# Recognition of a STAS Domain by a Three-Helix Minibinder

A partner for this Streptomyces STAS domain-containing protein had to fit a chemically mixed surface. The site was largely helical, with leucine, valine and threonine side chains lying among serines, glycines and charged groups. Such a surface poses a familiar problem: covering nonpolar atoms is favorable, but taking water away from their polar neighbors is costly unless the partner supplies hydrogen bonds in return.

Target sequence: MGLSAAVVVTAPGSPDEIAGVAPRGEFDMDASEPLAEALTAALRSPSRGTLLDLSGLTFADSTLLGLLLSTVEDHREEGRALVIAGPFASSVWRVFTVTGVVSHLPLAADRREALGRLRSDEASPHA

Starting binder, 73 residues: SEEMRRLIREFNRLLARFLEVVDDREDPDDEEVDAEIEELMEQLIRLAQMLFGDIGPSAAEIRRSMEAYVRSQ

Structure prediction before any mutation:
Amino acid sequence: MGLSAAVVVTAPGSPDEIAGVAPRGEFDMDASEPLAEALTAALRSPSRGTLLDLSGLTFADSTLLGLLLSTVEDHREEGRALVIAGPFASSVWRVFTVTGVVSHLPLAADRREALGRLRSDEASPHA
Amino acid sequence: SEEMRRLIREFNRLLARFLEVVDDREDPDDEEVDAEIEELMEQLIRLAQMLFGDIGPSAAEIRRSMEAYVRSQ
Repeated sequence: MGLSAAVVVTAPGSPDEIAGVAPRGEFDMDASEPLAEALTAALRSPSRGTLLDLSGLTFADSTLLGLLLSTVEDHREEGRALVIAGPFASSVWRVFTVTGVVSHLPLAADRREALGRLRSDEASPHA
Repeated sequence: SEEMRRLIREFNRLLARFLEVVDDREDPDDEEVDAEIEELMEQLIRLAQMLFGDIGPSAAEIRRSMEAYVRSQ
């Protein structure tokens, strides 16, 4: 099935703002490139961090986890905060939990919690 | 890094195969399917340790999570 997820992007104009990326619908291989491009653009914009809001996803296959792992690595390399917001549909949660690697994803229960983390220094990754 | 991206792609490809094999399993006594599941779990654990090593779940934690998923199907 080749349904593409629509991606809503908020591109901030200053380092004090938060870049937003919010895919909606079903996520599979066809949706991967548009979402990856949106996340790369968010990382290149001036912002205090990126909010990846997955609450609009109704379905995901395993390609979502691969993209999320790459996104976390990209943000770590650039020293940029990233929070991934729910609530998560059951198919999305399944992908996160099968291997137990979910504990390494910077997850928030909802958008409000995610924004709270991004507005504090504790959301910033430090190695 | 390109190495990390390559490892992530490989991990994701194997995870997709693992989910397919486990989700499509019909006969719990199919030894060939069970052997494939075991091989996939071993490969996924190795890749996860390479990806997350210092700060990741242990090999045992990863195996327990995947085994729990298999049992739930």

Every structure and every verdict on binding came from computation rather than measurement. Each candidate was made from the template, meaning the best design up to that point, and compared with it.

## Helix 2, the following loop and helix 3

The first candidate carried Ile55Arg + Ile62Met. The binder's loop residue Ile55 had rested against target His104 and hydrogen-bonded to it through the backbone, while Ile62, in helix 3, had touched target Thr99. The pair gave what was predicted to be a better binder, and it became the template.

Met62 kept the Thr99 contact, Arg55 found no steady partner, and binder Pro57 gained a contact with target Gly100. The flexible methionine or a resettled loop may have helped, but neither replacement was tested alone.

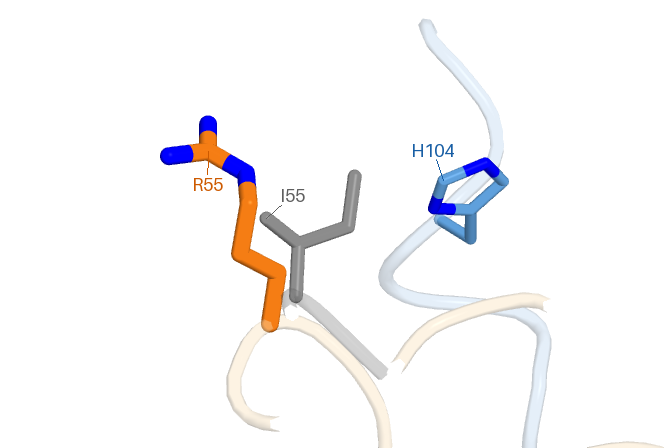
Ile55Arg beside target His104, with the old side chain in gray, the new one in orange and the target in blue. Only one of the repeated predictions is pictured each time, with dashes for its possible hydrogen bonds; the text goes by what most predictions agree on, which may be fewer bonds.

Phe52Gly removed a helix 2 ring that had lain against target Leu69, Val101 and His104. Introduced into this binder, it was a large setback for predicted binding, and Phe52 stayed. Glycine made no lasting contact with the target. The loss probably left nonpolar surface uncovered, and glycine may also have loosened the helix.

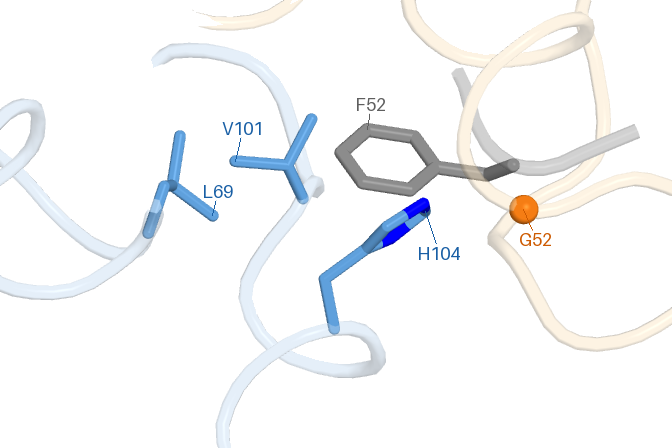
Phe52Gly with target Leu69, Val101 and His104.

## Around target Arg94 and Val98

Leu19Phe enlarged a helix 1 side chain that had touched target Val98. With it included, the binder was expected to underperform the template, and it was dropped. The ring reached target Ser62 and Arg94 as well as Val98, so a lack of contact did not explain the result. A rigid aromatic group may have fitted the space awkwardly.

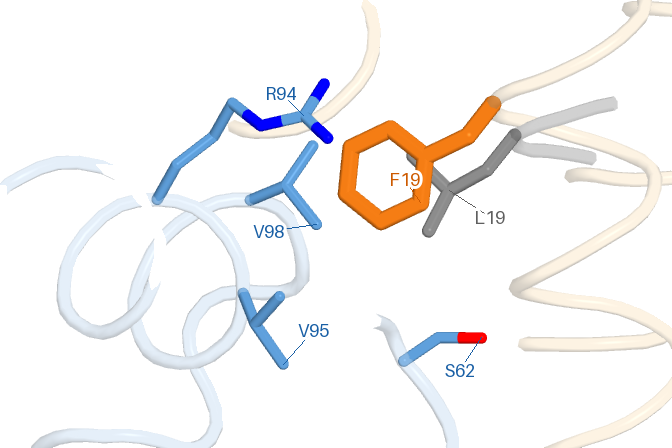
Leu19Phe with target Ser62, Arg94, Val95 and Val98.

Tyr69Arg replaced a helix 3 tyrosine that had hydrogen-bonded to target Arg94 and leaned on both that residue and Val98. Predicted binding deteriorated, and the template kept its tyrosine. Arg69 still touched Val98 but brought a positive charge close to Arg94, and binder Leu19 lost its Val98 contact. Trading a hydrogen bond for repulsion was the likely cost.

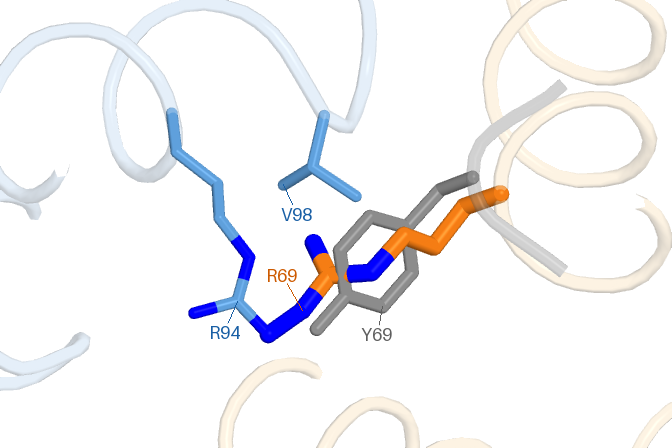
Tyr69Arg with target Arg94 and Val98.

Met66Val lay a turn earlier in the same helix, where methionine had touched target Thr99 and shared a backbone-to-backbone hydrogen bond with target Val98. The prediction was for a poorer binder, so the template stood. Valine preserved the Thr99 contact but not the hydrogen bond. Its branching next to the backbone, generally unfavorable in helices, may have disturbed the local geometry.

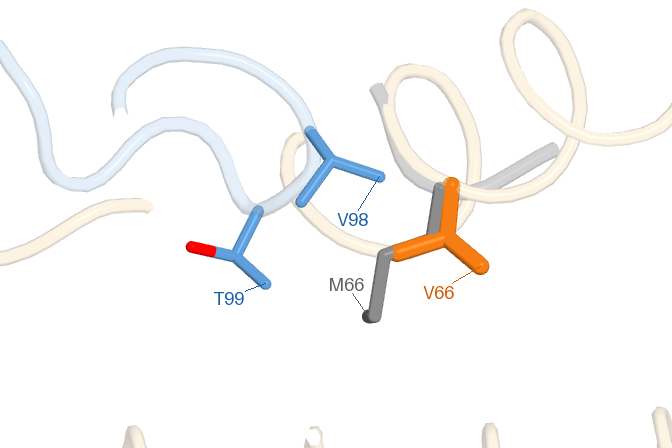
Met66Val with target Val98 and Thr99.

Leu19Met returned to the binder leucine that had rested on target Val98. This replacement was an improvement for computed binding and was carried forward. Methionine held the same contact, and binder Leu15 now reached Val98 too. An unbranched, flexible chain could plausibly adapt to this space more easily than either leucine or phenylalanine.

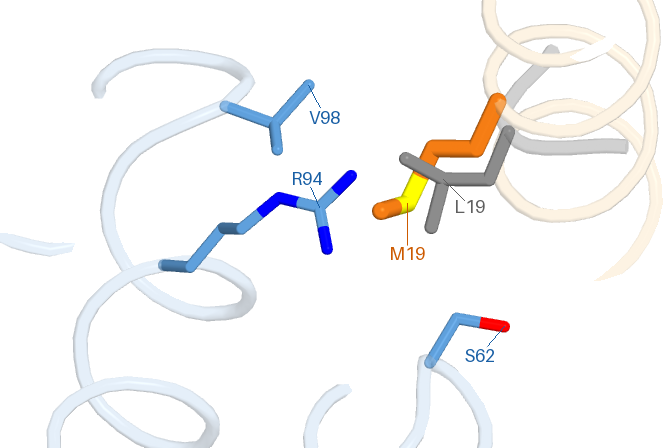
Leu19Met with target Ser62, Arg94 and Val98.

## The loop, the amino terminus and the face of helix 3

Arg55Lys exchanged one cation for another. In the model of the current template, binder Arg55 had made a backbone hydrogen bond to target His104 and sat near the like charge of target Arg76. With lysine, the binder was expected to track the template closely, and arginine was retained. Lys55 only grazed His104, which suggested that the hydrogen bond contributed little.

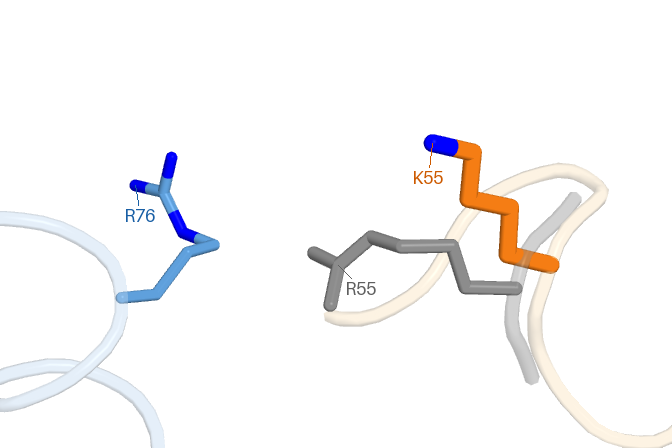
Arg55Lys with target Arg76.

Ser1Tyr + Tyr69Gln altered both ends of the binder. Ser1 had made a backbone hydrogen bond to target Glu77, and Tyr69 had engaged target Arg94 and Val98. Modelled binding deteriorated, and neither replacement was kept.

Tyr1 had no steady partner, while Gln69 kept a hydrogen bond to Arg94 and contact with Val98 but no longer lay along the arginine. The binder also shifted: its Arg5 and Ile8 met target Met29 and its Phe11 met Ser62, as its Met4 left target Glu73 and Ile8 left Gly66 and Leu69. Losing the ring at position 69 may have mattered, although the two effects could not be separated.

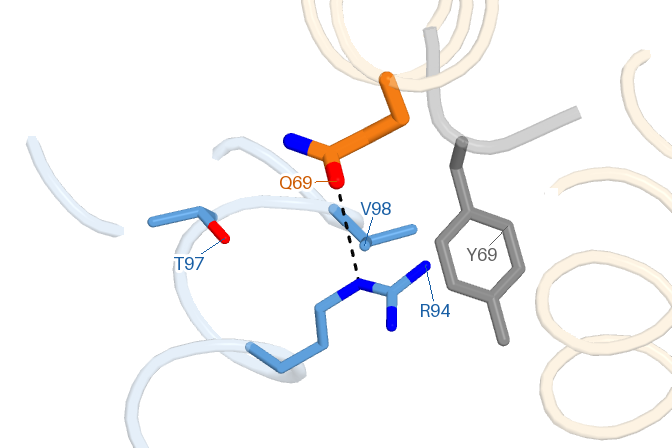
Tyr69Gln with target Arg94, Thr97 and Val98.

Tyr69Arg was then tried on the template containing Met19, where the tyrosine still bonded to target Arg94 and covered Val98. It was a large setback for predicted binding and was discarded. This time Arg69 touched both target residues, yet it again placed like charges together. Contact alone apparently could not offset the repulsion and the missing hydrogen bond.

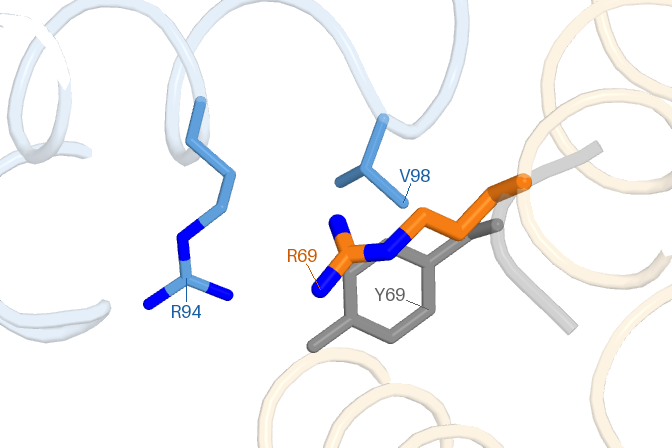
Tyr69Arg beside target Arg94 and Val98.

Ser65Ala took the hydroxyl from a helix 3 residue that had touched target Thr99. The resulting binder was predicted to perform much like the template, which was left unchanged. Alanine made the same contact, and binder Ser1 gained a backbone hydrogen bond to target Glu73. The hydroxyl seemed dispensable.

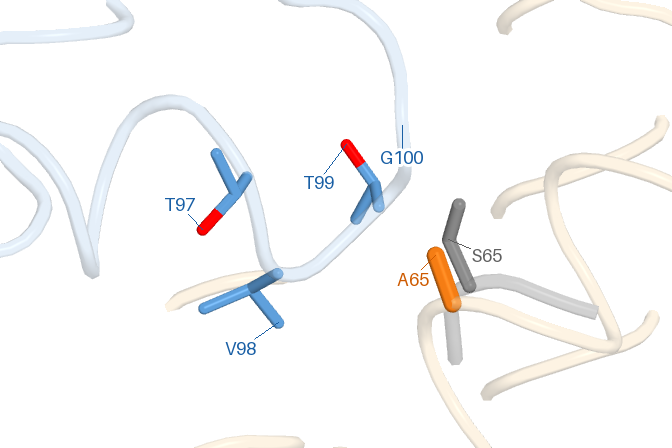
Ser65Ala with target Thr97, Val98, Thr99 and Gly100.

Phe18Ser + Ser65Leu shrank one binder side chain and enlarged another. Phe18, in helix 1, had covered target Val98, and Ser65 had adjoined target Thr99. Computed binding deteriorated sharply, and the pair was rejected.

Ser18 made no steady contact, and the new leucine only skimmed the target from Thr97 to Gly100. Binder Met19 lost Val98, Met66 lost its backbone hydrogen bond to that residue, and Asp23 lost its salt bridge with target Arg94. A missing ring, added bulk or both could have unseated this region.

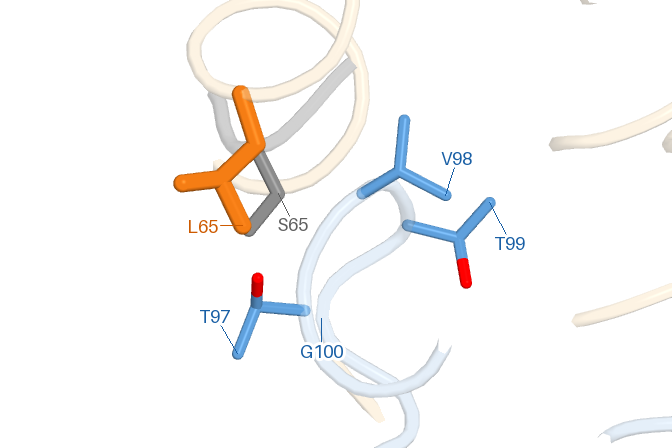
Ser65Leu with target Thr97, Val98, Thr99 and Gly100.

## Helix 1 and the loop near target His104

Gly56Leu added a side chain to a binder loop residue that had only brushed target His104. The result was predicted to be a poorer binder, and glycine remained. Leu56 made backbone hydrogen bonds to target Ser103 and His104, and binder Arg55 settled against His104. These gains did not account for the outcome. The loop may have needed backbone angles that glycine adopts most easily.

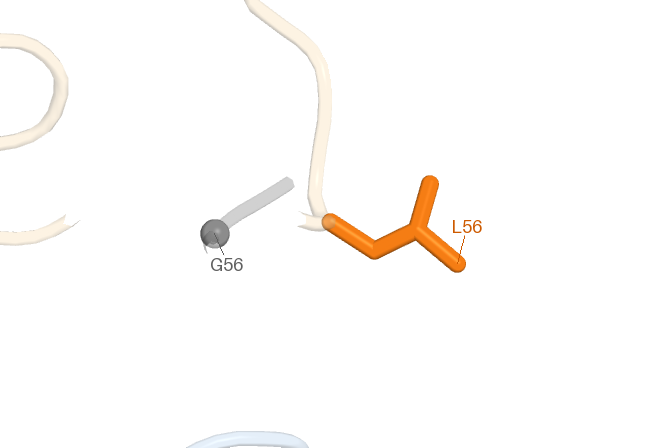
Gly56Leu, with the old binder laid onto the new pose and no target residue near enough to be drawn.

Asn12Asp put a negative charge on helix 1, where asparagine had hydrogen-bonded to the backbone of target Ser62 and touched Gly66. It was an improvement for predicted binding, and this candidate became the template.

Asp12 kept that bond, added another to Ser62, and lay against both Ser62 and target Asp61, despite the latter's like charge. The pose shifted, bringing binder Arg5, Ile8 and Arg9 onto target Met29. Binder Ser1, Met4 and Ile8 gave up their contacts with target Glu77, Glu73 and Gly66, respectively. The added hydrogen bond and the covering of Met29 probably outweighed these losses and the repulsion.

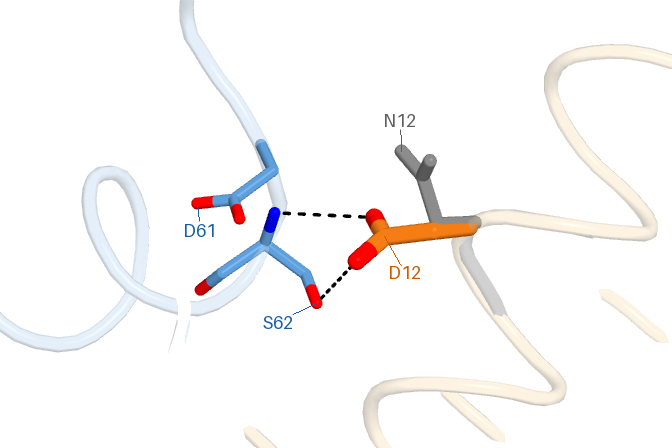
Asn12Asp with target Asp61 and Ser62, the old binder laid onto the new pose.

Gly56Ala added just a methyl group to the loop glycine, which now lightly touched target Leu69 and His104. With it, the binder was expected to underperform the template by a wide margin, so it was not retained. Ala56 met His104 and binder Ile8 reached target Ser62, but binder Arg55 lost a hydrogen bond to target Ser70 and a contact with Glu73. Since both a small and a large side chain fared worse, backbone freedom seemed a likelier explanation than size.

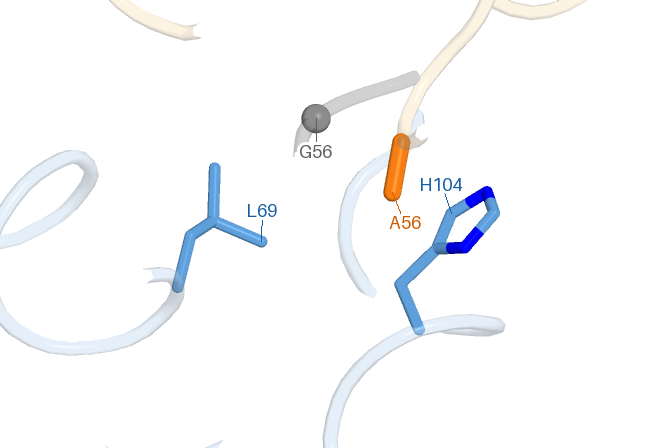
Gly56Ala with target Leu69 and His104.

## Around target Ser62 and Thr99

Phe11Lys replaced a helix 1 ring that had contacted target Ser62 and Thr99. Predicted binding remained comparable, and the template kept phenylalanine. Lys11 hydrogen-bonded to Ser62, while binder Pro57 gained a contact with target His104. The new interactions may have roughly repaid the lost packing.

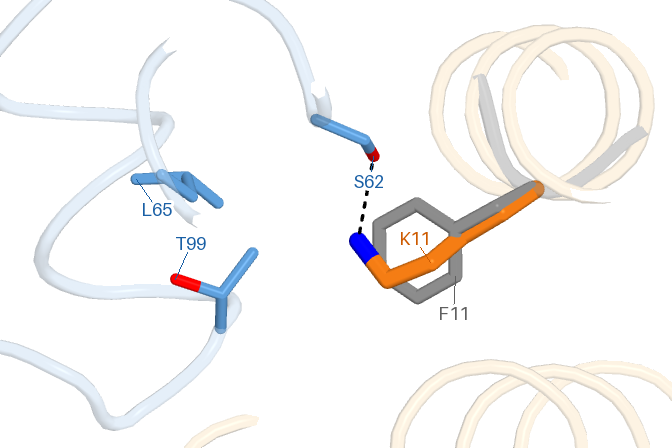
Phe11Lys with target Ser62, Leu65 and Thr99.

Ser65Ala was revisited in the shifted pose, where the binder's serine had only glancing contact with target Thr97 through Gly100. The candidate was predicted to be on par with the template and was not adopted. Alanine skimmed the same stretch, and binder Met19 lost a contact with target Arg94. Once more, either small residue appeared to serve.

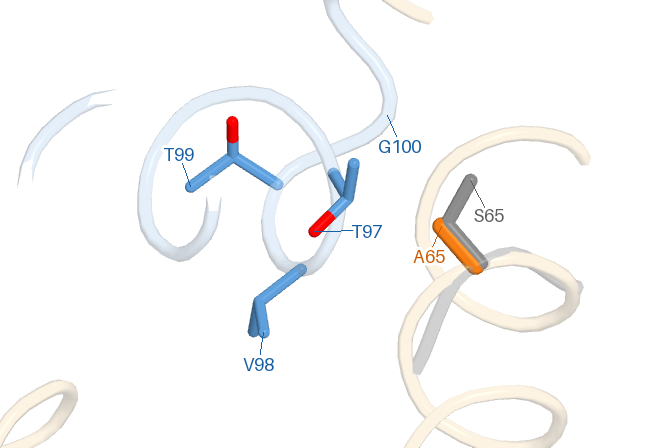
Ser65Ala beside target Thr97, Val98, Thr99 and Gly100.

## The whole interface

The best design carried Asn12Asp + Leu19Met + Ile55Arg + Ile62Met. It was predicted to bind far better than the starting design, and its interface was modelled with confidence.

Final sequence: SEEMRRLIREFDRLLARFMEVVDDREDPDDEEVDAEIEELMEQLIRLAQMLFGDRGPSAAEMRRSMEAYVRSQ

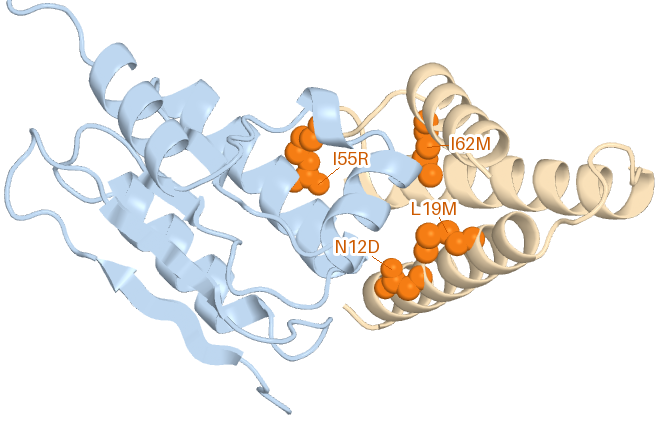
The final complex, with the target in pale blue, the binder in pale orange and the side chains that differ from the start as orange spheres.

The predictions favored nonpolar cover over the middle of the site. Binder Phe52 lay across target Ser62, Leu65, Gly66 and Leu69, while binder Leu15, Phe18, Met62 and Met66 surrounded target Val98 and Thr99. Methionine was preferred to leucine or phenylalanine at binder position 19, and to valine at 66.

Around that core, they favored matched polar partners. Target Arg94 was met by the ring and hydrogen bond of binder Tyr69 and by a salt bridge from Asp23. Aspartate at binder position 12 bonded to target Ser62, in a pose that set helix 1 against target Met29. Other binder positions were more permissive, accepting phenylalanine or lysine at 11, arginine or lysine at 55, and serine or alanine at 65.

The predictions disfavored a positive charge at binder position 69, glycine in place of Phe52, either side chain tried at Gly56, and the loss of Phe18 combined with added bulk at 65. Extra contacts alone were a poor guide, and the favored binder combined aromatic anchors and adaptable methionines with a glycine in its loop.